User: What surface does this nanobody cover on its target, a DUF306 domain-containing protein from Sphingomonas sanxanigenens?

Target: MTILLILAGCAAPPASQPTSPPPPPPTADAAGLTGIWAIKAIDNQPLEGAPATIAFAGDRVSGTTGCNRFNGSFQLAGDRLTIGALGTTRMACPPPLMQRETVLLARFAAPLAVSGGAAGTLTLTGTGGETVLLERQ

Starting nanobody: QVQLVESGGGLVQPGGSLRLSCAASGFTFTNLFVNWYRQVPGQGLEWVTSIGPGGTTYYADSVKGRFTVSRDNPKSTVSLQMNSLKPEDTGVYYCMAFDVFEGDDDHWGQGTQVTVSS

In silico complex, binder last:
């Protein structure tokens, strides 16, 4: 007879704890990637000055760094985005835009993971954790 | 054939206003990313403003609060309202556009002269 009601001393019911990892963010597929995106931030630093964009349609990618335009092909397998060699225009711009262009084109030349976030956004993440934030237009 | 034609330039006194227009033909206009550049005497091309296909606007710091870009998709035009004009706004203003889904060349208009002078 051990009602011992130690059980009656149960404090508040235990808070529900997830027994599994939180659900992954939505993965972009080819349909979800399709469209026009503003490049809003590089490594969490908002872009200033001339806008940068990237657009996906079919297997083609195109856009502007804010200085030069680029175009090429892409493949998306799961969350892995691979952009092929890009053709670019060759306009000269002030040094901050040329530096932004160098960074963006280097990011696009390397493997990227695509993840969703807030509605209408995607994040491209490099293997070293470098990020490019996109906002749907 | 695709074409961009600028209009609305002229001579205006400091503090005055002008409205530039860029008429596009031969494009799928709703796909155009449209830009205004200016060639200031003695300097290279300077980006002024942009308007994206969805209507998002972008401004250089030197024109924020004074210039307003807008688009009229049924008329296939982009307008640049320039208020509180200064002598340093003097230059040739170019409309440049590209279809965001086509990987072809940038398309430039022939330019329109804006002169801000007493």
């Amino acid at each position: 007879m051990t009602i011992l009601l130690i059980l009656a001393g149960c404090a508040a019911p235990p808070a529900s704890q997830p027994t599994s990892p939180p659900p992954p963010p939505p993965t972009a597929d080819a349909a979800g990637l399709t469209g026009i995106w503003a490049i809003k931030a590089i490594d969490n630093q908002p872009l200033e000055g001339a806008p940068a964009t990237i657009a996906f349609a079919g297997d083609r990618v195109s856009g502007t760094t804010g200085c030069n335009r680029f175009n090429g092909s892409f493949q998306l397998a799961g969350d892995r985005l691979t952009i092929g060699a890009l053709g670019t225009t060759r306009m000269a711009c002030p040094p901050p835009l040329m530096q932004r262009e160098t960074v963006l084109l280097a990011r696009f030349a390397a493997p990227l993971a695509v993840s969703g976030g807030a509605a209408g956004t995607l994040t491209l993440t490099g293997t070293g954790g470098e990020t490019v934030l996109l906002e749907r237009q | 054939q695709v074409q961009l034609v600028e209009s609305g330039g002229g001579l205006v006194q400091p503090g005055g206003s002008l409205r530039l227009s860029c008429a596009a033909s031969g494009f799928t206009f709703t796909n155009l990313f449209v830009n205004w550049y200016r060639q200031v005497p003695g300097q290279g091309l300077e980006w002024v403003t942009s308007i994206g296909p969805g209507g998002t606007t972008y401004y250089a710091d030197s024109v924020k609060g004074r210039f307003t870009v807008s688009r009229d998709n049924p008329k296939s035009t982009v307008s640049l309202q320039m208020n509180s004009l200064k002598p340093e706004d003097t230059g040739v203003y170019y409309c440049m556009a590209f279809d965001v889904f086509e990987g072809d060349d940038d398309h430039w208009g022939q330019g329109t002269q804006v002169t801000v002078s007493s």

Expert: It covers several strands and their neighbouring loops. Numbering each chain sequentially, the binder's F33, W47, S50 and Y58 gather around target P51, while its CDR3 stretches from target I36 to R69. All structures and binding effects here are computed, not measured, and may be mistaken.

User: What does F33H do in CDR1?

Expert: It is predicted to be very damaging. Binder F33 rests against target P51 and T53, and with histidine no reliable binding pose emerges. A more polar ring probably suits the proline's hydrocarbon surface poorly.

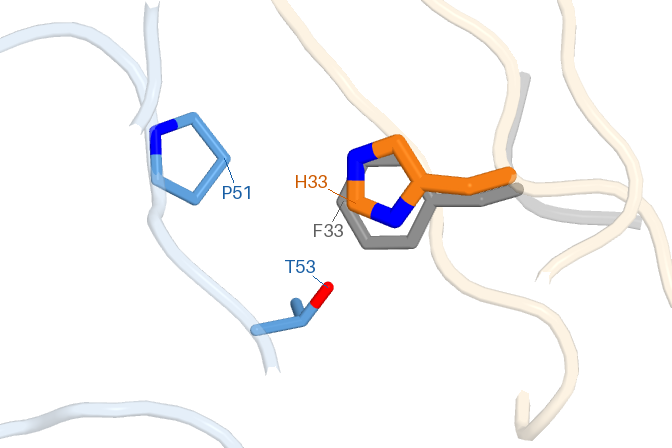
F33H near target P51 and T53, with the old side chain gray, the new one orange and target residues blue. In every panel, a dashed line is a polar contact in that particular model; a bond that most other predictions lack is treated as absent in the text.

User: And S50Y, in CDR2?

Expert: Expect a much weaker binder. The small serine touches target P51, whereas the tyrosine design has no dependable pose, suggesting too little room for a ring.

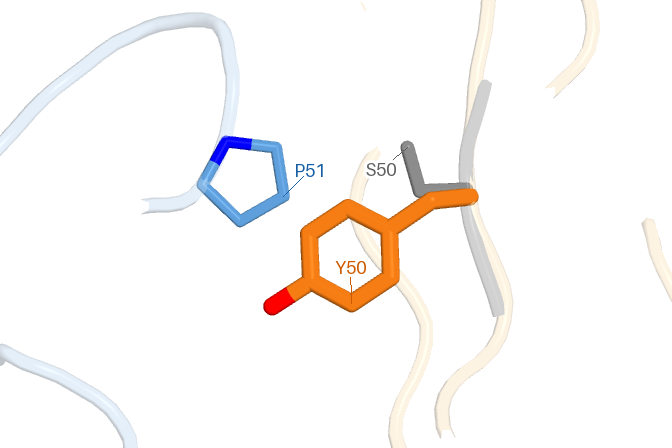
S50Y near target P51, with the variant laid onto the parent's pose.

User: What about F98W, in CDR3?

Expert: This mutation is predicted to be damaging. Tryptophan lies against target T64 and R69 just as phenylalanine does, so the contacts leave the decline unexplained.

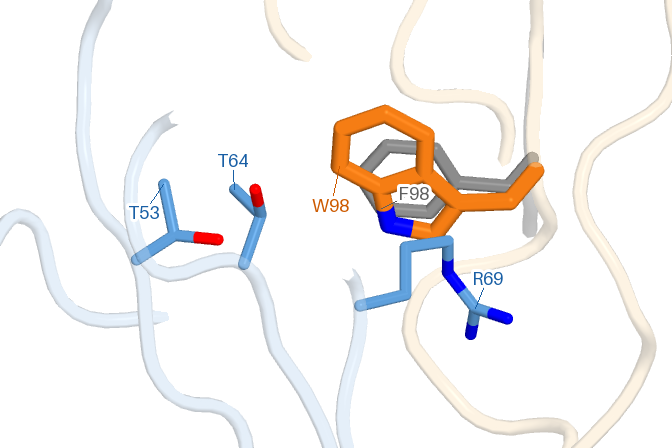
F98W with target T53, T64 and R69.

User: How does F33L fare?

Expert: It is expected to be a stronger binder, and becomes the parent. Leucine keeps the contact with target P51 and gives up T53. Taken with the histidine result, this suggests that nonpolar character matters more here than a ring.

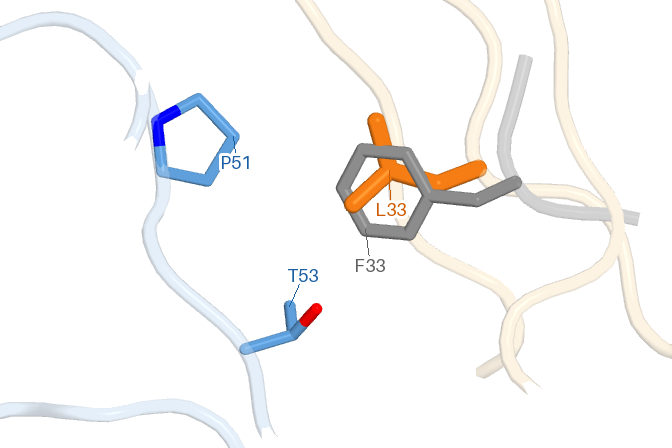
F33L beside target P51 and T53.

User: What does F98W do on this parent?

Expert: Here it is predicted to be very damaging. Tryptophan again meets target T64 and R69, but the parent's backbone hydrogen bond from binder E102 to R69 disappears. The larger ring may disturb how CDR3 sits.

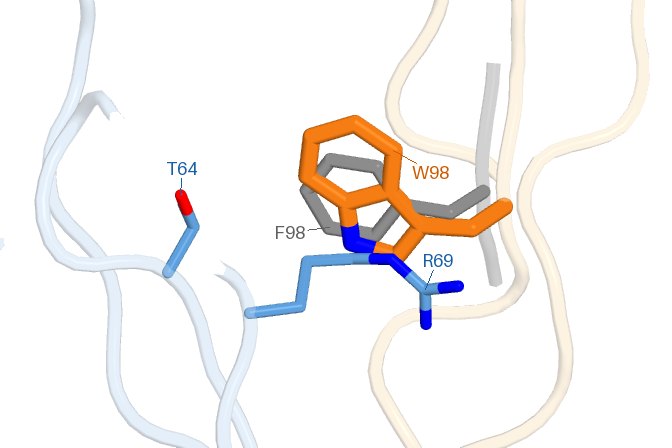
F98W against target T64 and R69.

User: What happens with Y58T/E102R?

Expert: The pair is expected to give a far weaker binder. In the parent, Y58 leans on target P51 and E102's backbone bonds to target R69; the new design finds no convincing pose. Losing the ring or bringing a positive charge near R69 could each be responsible.

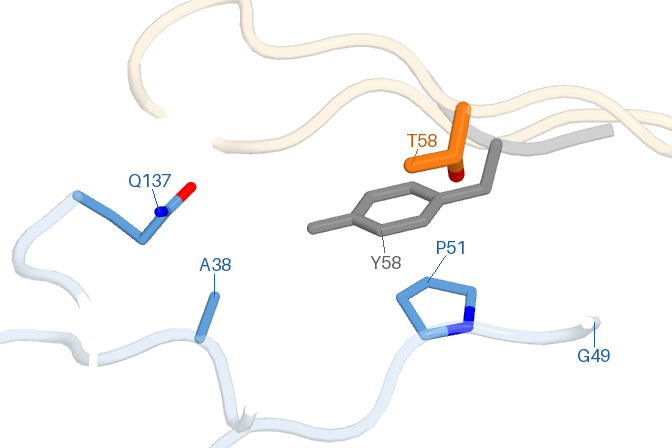
Y58T with target A38, G49, P51 and Q137.

User: And G103D, in CDR3?

Expert: It is predicted to be damaging. Glycine only grazes target R69 and N71, while aspartate settles against N71 without forming a salt bridge to R69. That contact may not repay the cost of partly shielding a charge from water.

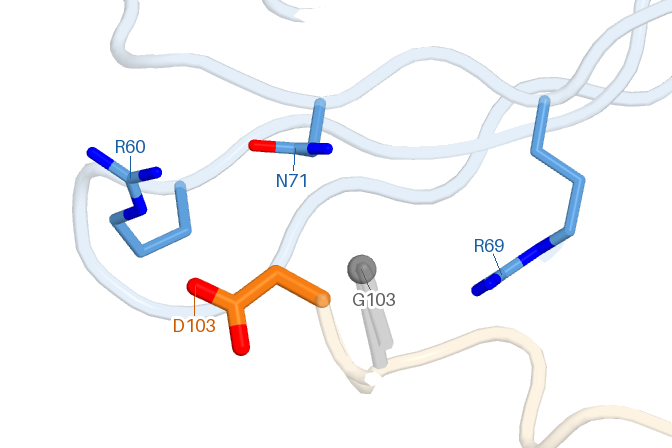
G103D among target R60, R69 and N71.

User: How about G54T/Y58F, both in CDR2?

Expert: A much weaker binder is expected. Threonine reaches target Q137 where glycine has no lasting contact, and phenylalanine stays on target P51 as tyrosine does, but binder L33 loses touch with P51. The branched threonine or the missing tyrosine hydroxyl might shift the fit; their effects cannot be separated.

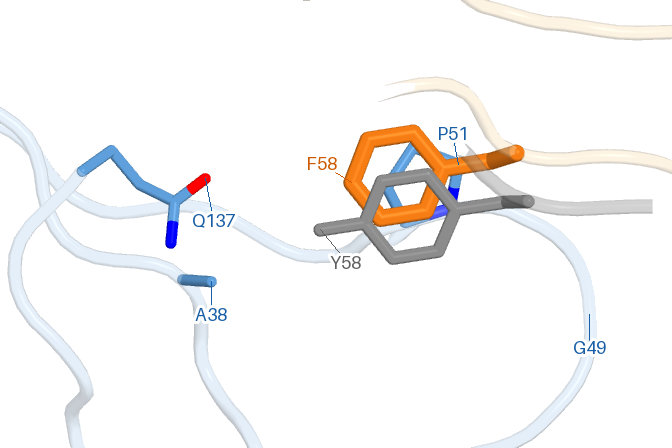
Y58F with target A38, G49, P51 and Q137.

User: What does S50L do?

Expert: It is predicted to be highly damaging. Serine's contact with target P51 gives way to a design with no credible pose. Leucine's chemistry should suit proline, so its size is the likelier problem.

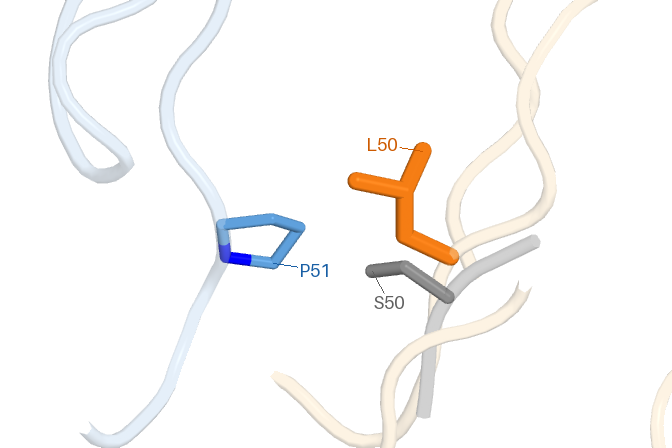
S50L beside target P51.

User: And G52L, also in CDR2?

Expert: This design is expected to be a stronger binder and takes over as the parent. Glycine makes no consistent contact, whereas leucine nestles against target P51, T53 and Q137. It seems to fill vacant space with a nonpolar group, outweighing the accompanying loss of binder L33's contact with P51.

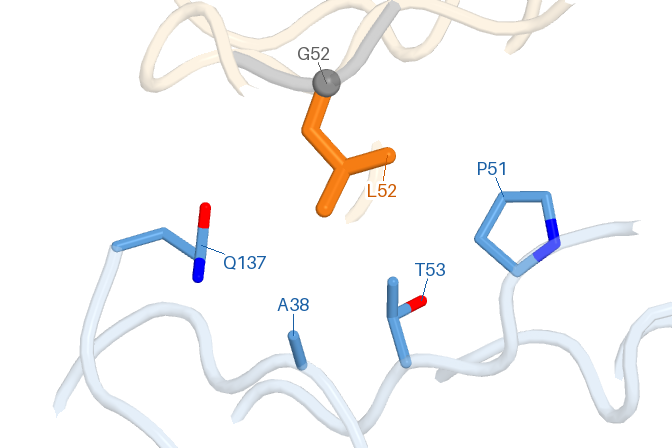
G52L among target A38, P51, T53 and Q137.

User: What about S50W?

Expert: The prediction is a far weaker binder. Serine fits against target P51, but tryptophan leaves no trustworthy pose. As with tyrosine and leucine, crowding is the probable cause.

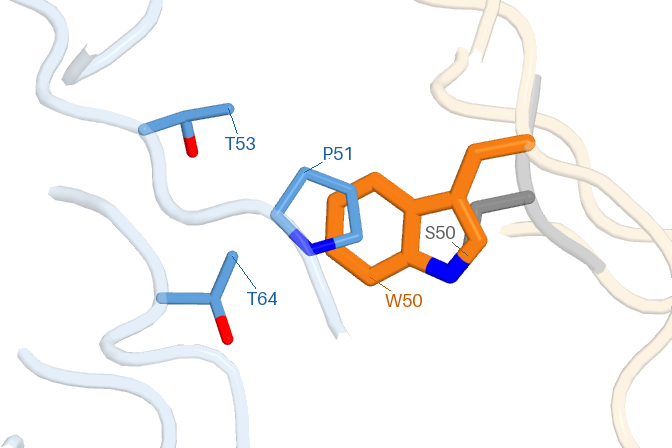
S50W with target P51, T53 and T64.

User: How does P53N fare in CDR2?

Expert: It is predicted to be damaging. The binder's proline sits against target I36, while asparagine merely brushes I36 and Q137. A polar amide is probably a poorer partner for isoleucine, and the loop may also miss proline's stiffness.

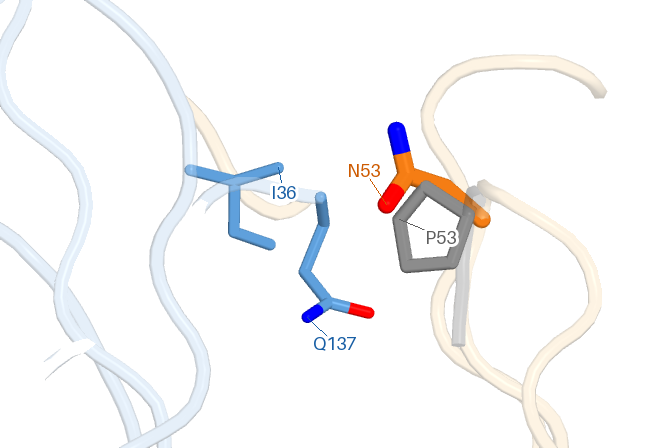
P53N near target I36 and Q137.

User: And F98G?

Expert: That mutation is predicted to be severely damaging. The ring's contacts with target T64 and R69 vanish, the binder adopts a different pose, and glycine just skims target M91. Phenylalanine appears to anchor CDR3, with a fit that neither glycine nor tryptophan matches.

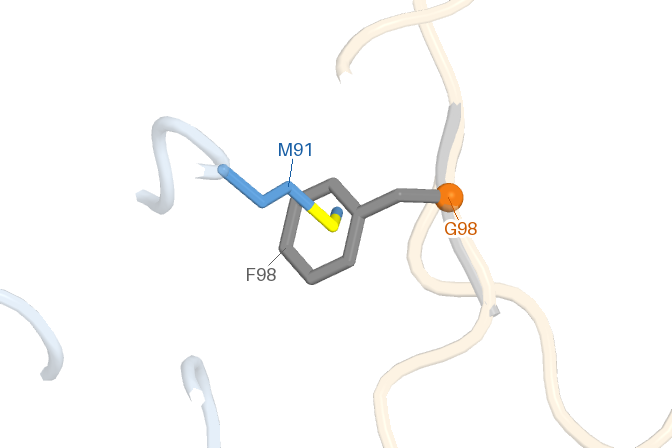
F98G near target M91, with the parent laid onto the new pose.

User: What comes of S50G/D99R?

Expert: It is expected to be a much weaker binder. Glycine gives up serine's contact with target P51, and arginine at binder position 99 is only in marginal contact with target R69, like the aspartate before it. Binder L52 gains target A38, but binder E102 loses its backbone bond to R69. A gap beside P51 or charge repulsion could be to blame.

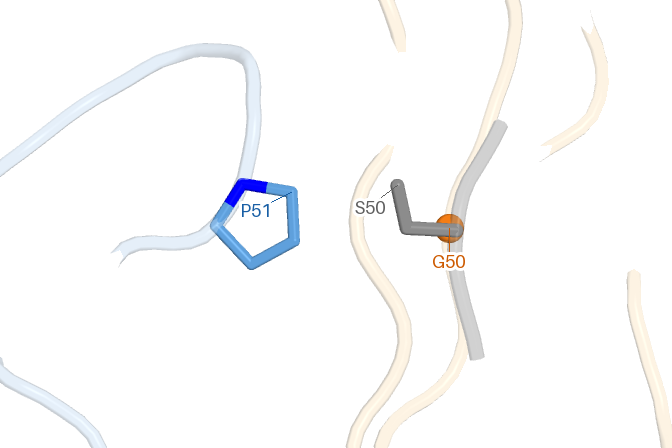
S50G beside target P51.

User: What about G54S/G103P?

Expert: The pair is predicted to be advantageous and is carried forward. Both glycines make only glancing contacts in the parent. Binder S54 now lies against target Q137 and hydrogen-bonds to it, while binder P103 rests on target S62 and R69 and makes a backbone hydrogen bond to R69. Binder E102 and D104 lose their backbone bonds to R69, and F101 leaves target G35. The new contacts, perhaps with a stiffer CDR3, seem to outweigh those losses, though neither mutation can be credited alone.

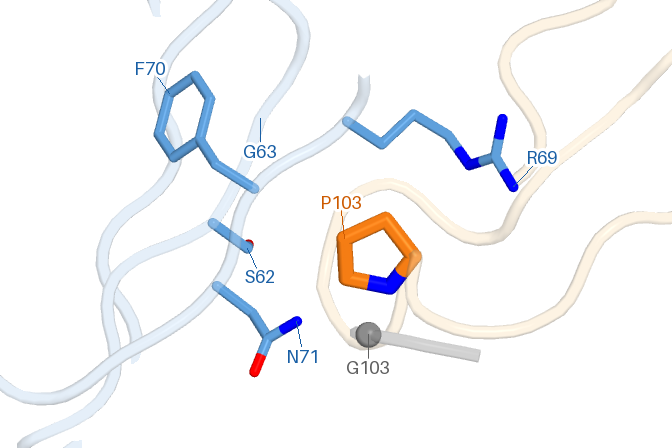
G103P with target S62, G63, R69, F70 and N71.

User: Which design is best overall?

Expert: The one carrying F33L/G52L/G54S/G103P. It is expected to be a much stronger binder than the starting nanobody, and its interface is modelled with confidence.

Final sequence: QVQLVESGGGLVQPGGSLRLSCAASGFTFTNLLVNWYRQVPGQGLEWVTSILPSGTTYYADSVKGRFTVSRDNPKSTVSLQMNSLKPEDTGVYYCMAFDVFEPDDDHWGQGTQVTVSS

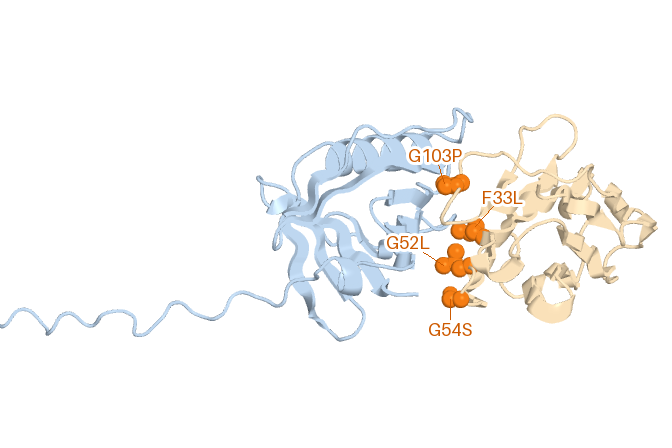
The whole final complex, with the target pale blue, the binder pale orange and side chains that differ from the start as orange spheres.

User: So what does this target want from a binder?

Expert: The predictions favor a snug, mostly nonpolar surround for target P51, supplied by binder W47, L52 and Y58, with a small serine at 50 and leucine preferred at 33. Target I36 is met by hydrophobic side chains, binder P53, V100 and F101, and target Q137 by the hydrogen bonds of binder S54 and T56. Target R69 is held by binder F98 and P103, backbone hydrogen bonds from P103 and D105, and a salt bridge from D106. Some of these positions, including W47, V100, F101 and D106, are supported by contacts alone.

In the binder, the predictions argue against bulk at 50, histidine at 33, asparagine at 53, aspartate at 103, and tryptophan or glycine at 98. Replacing Y58 or adding arginine near target R69 also looks risky, although those changes appear only in pairs.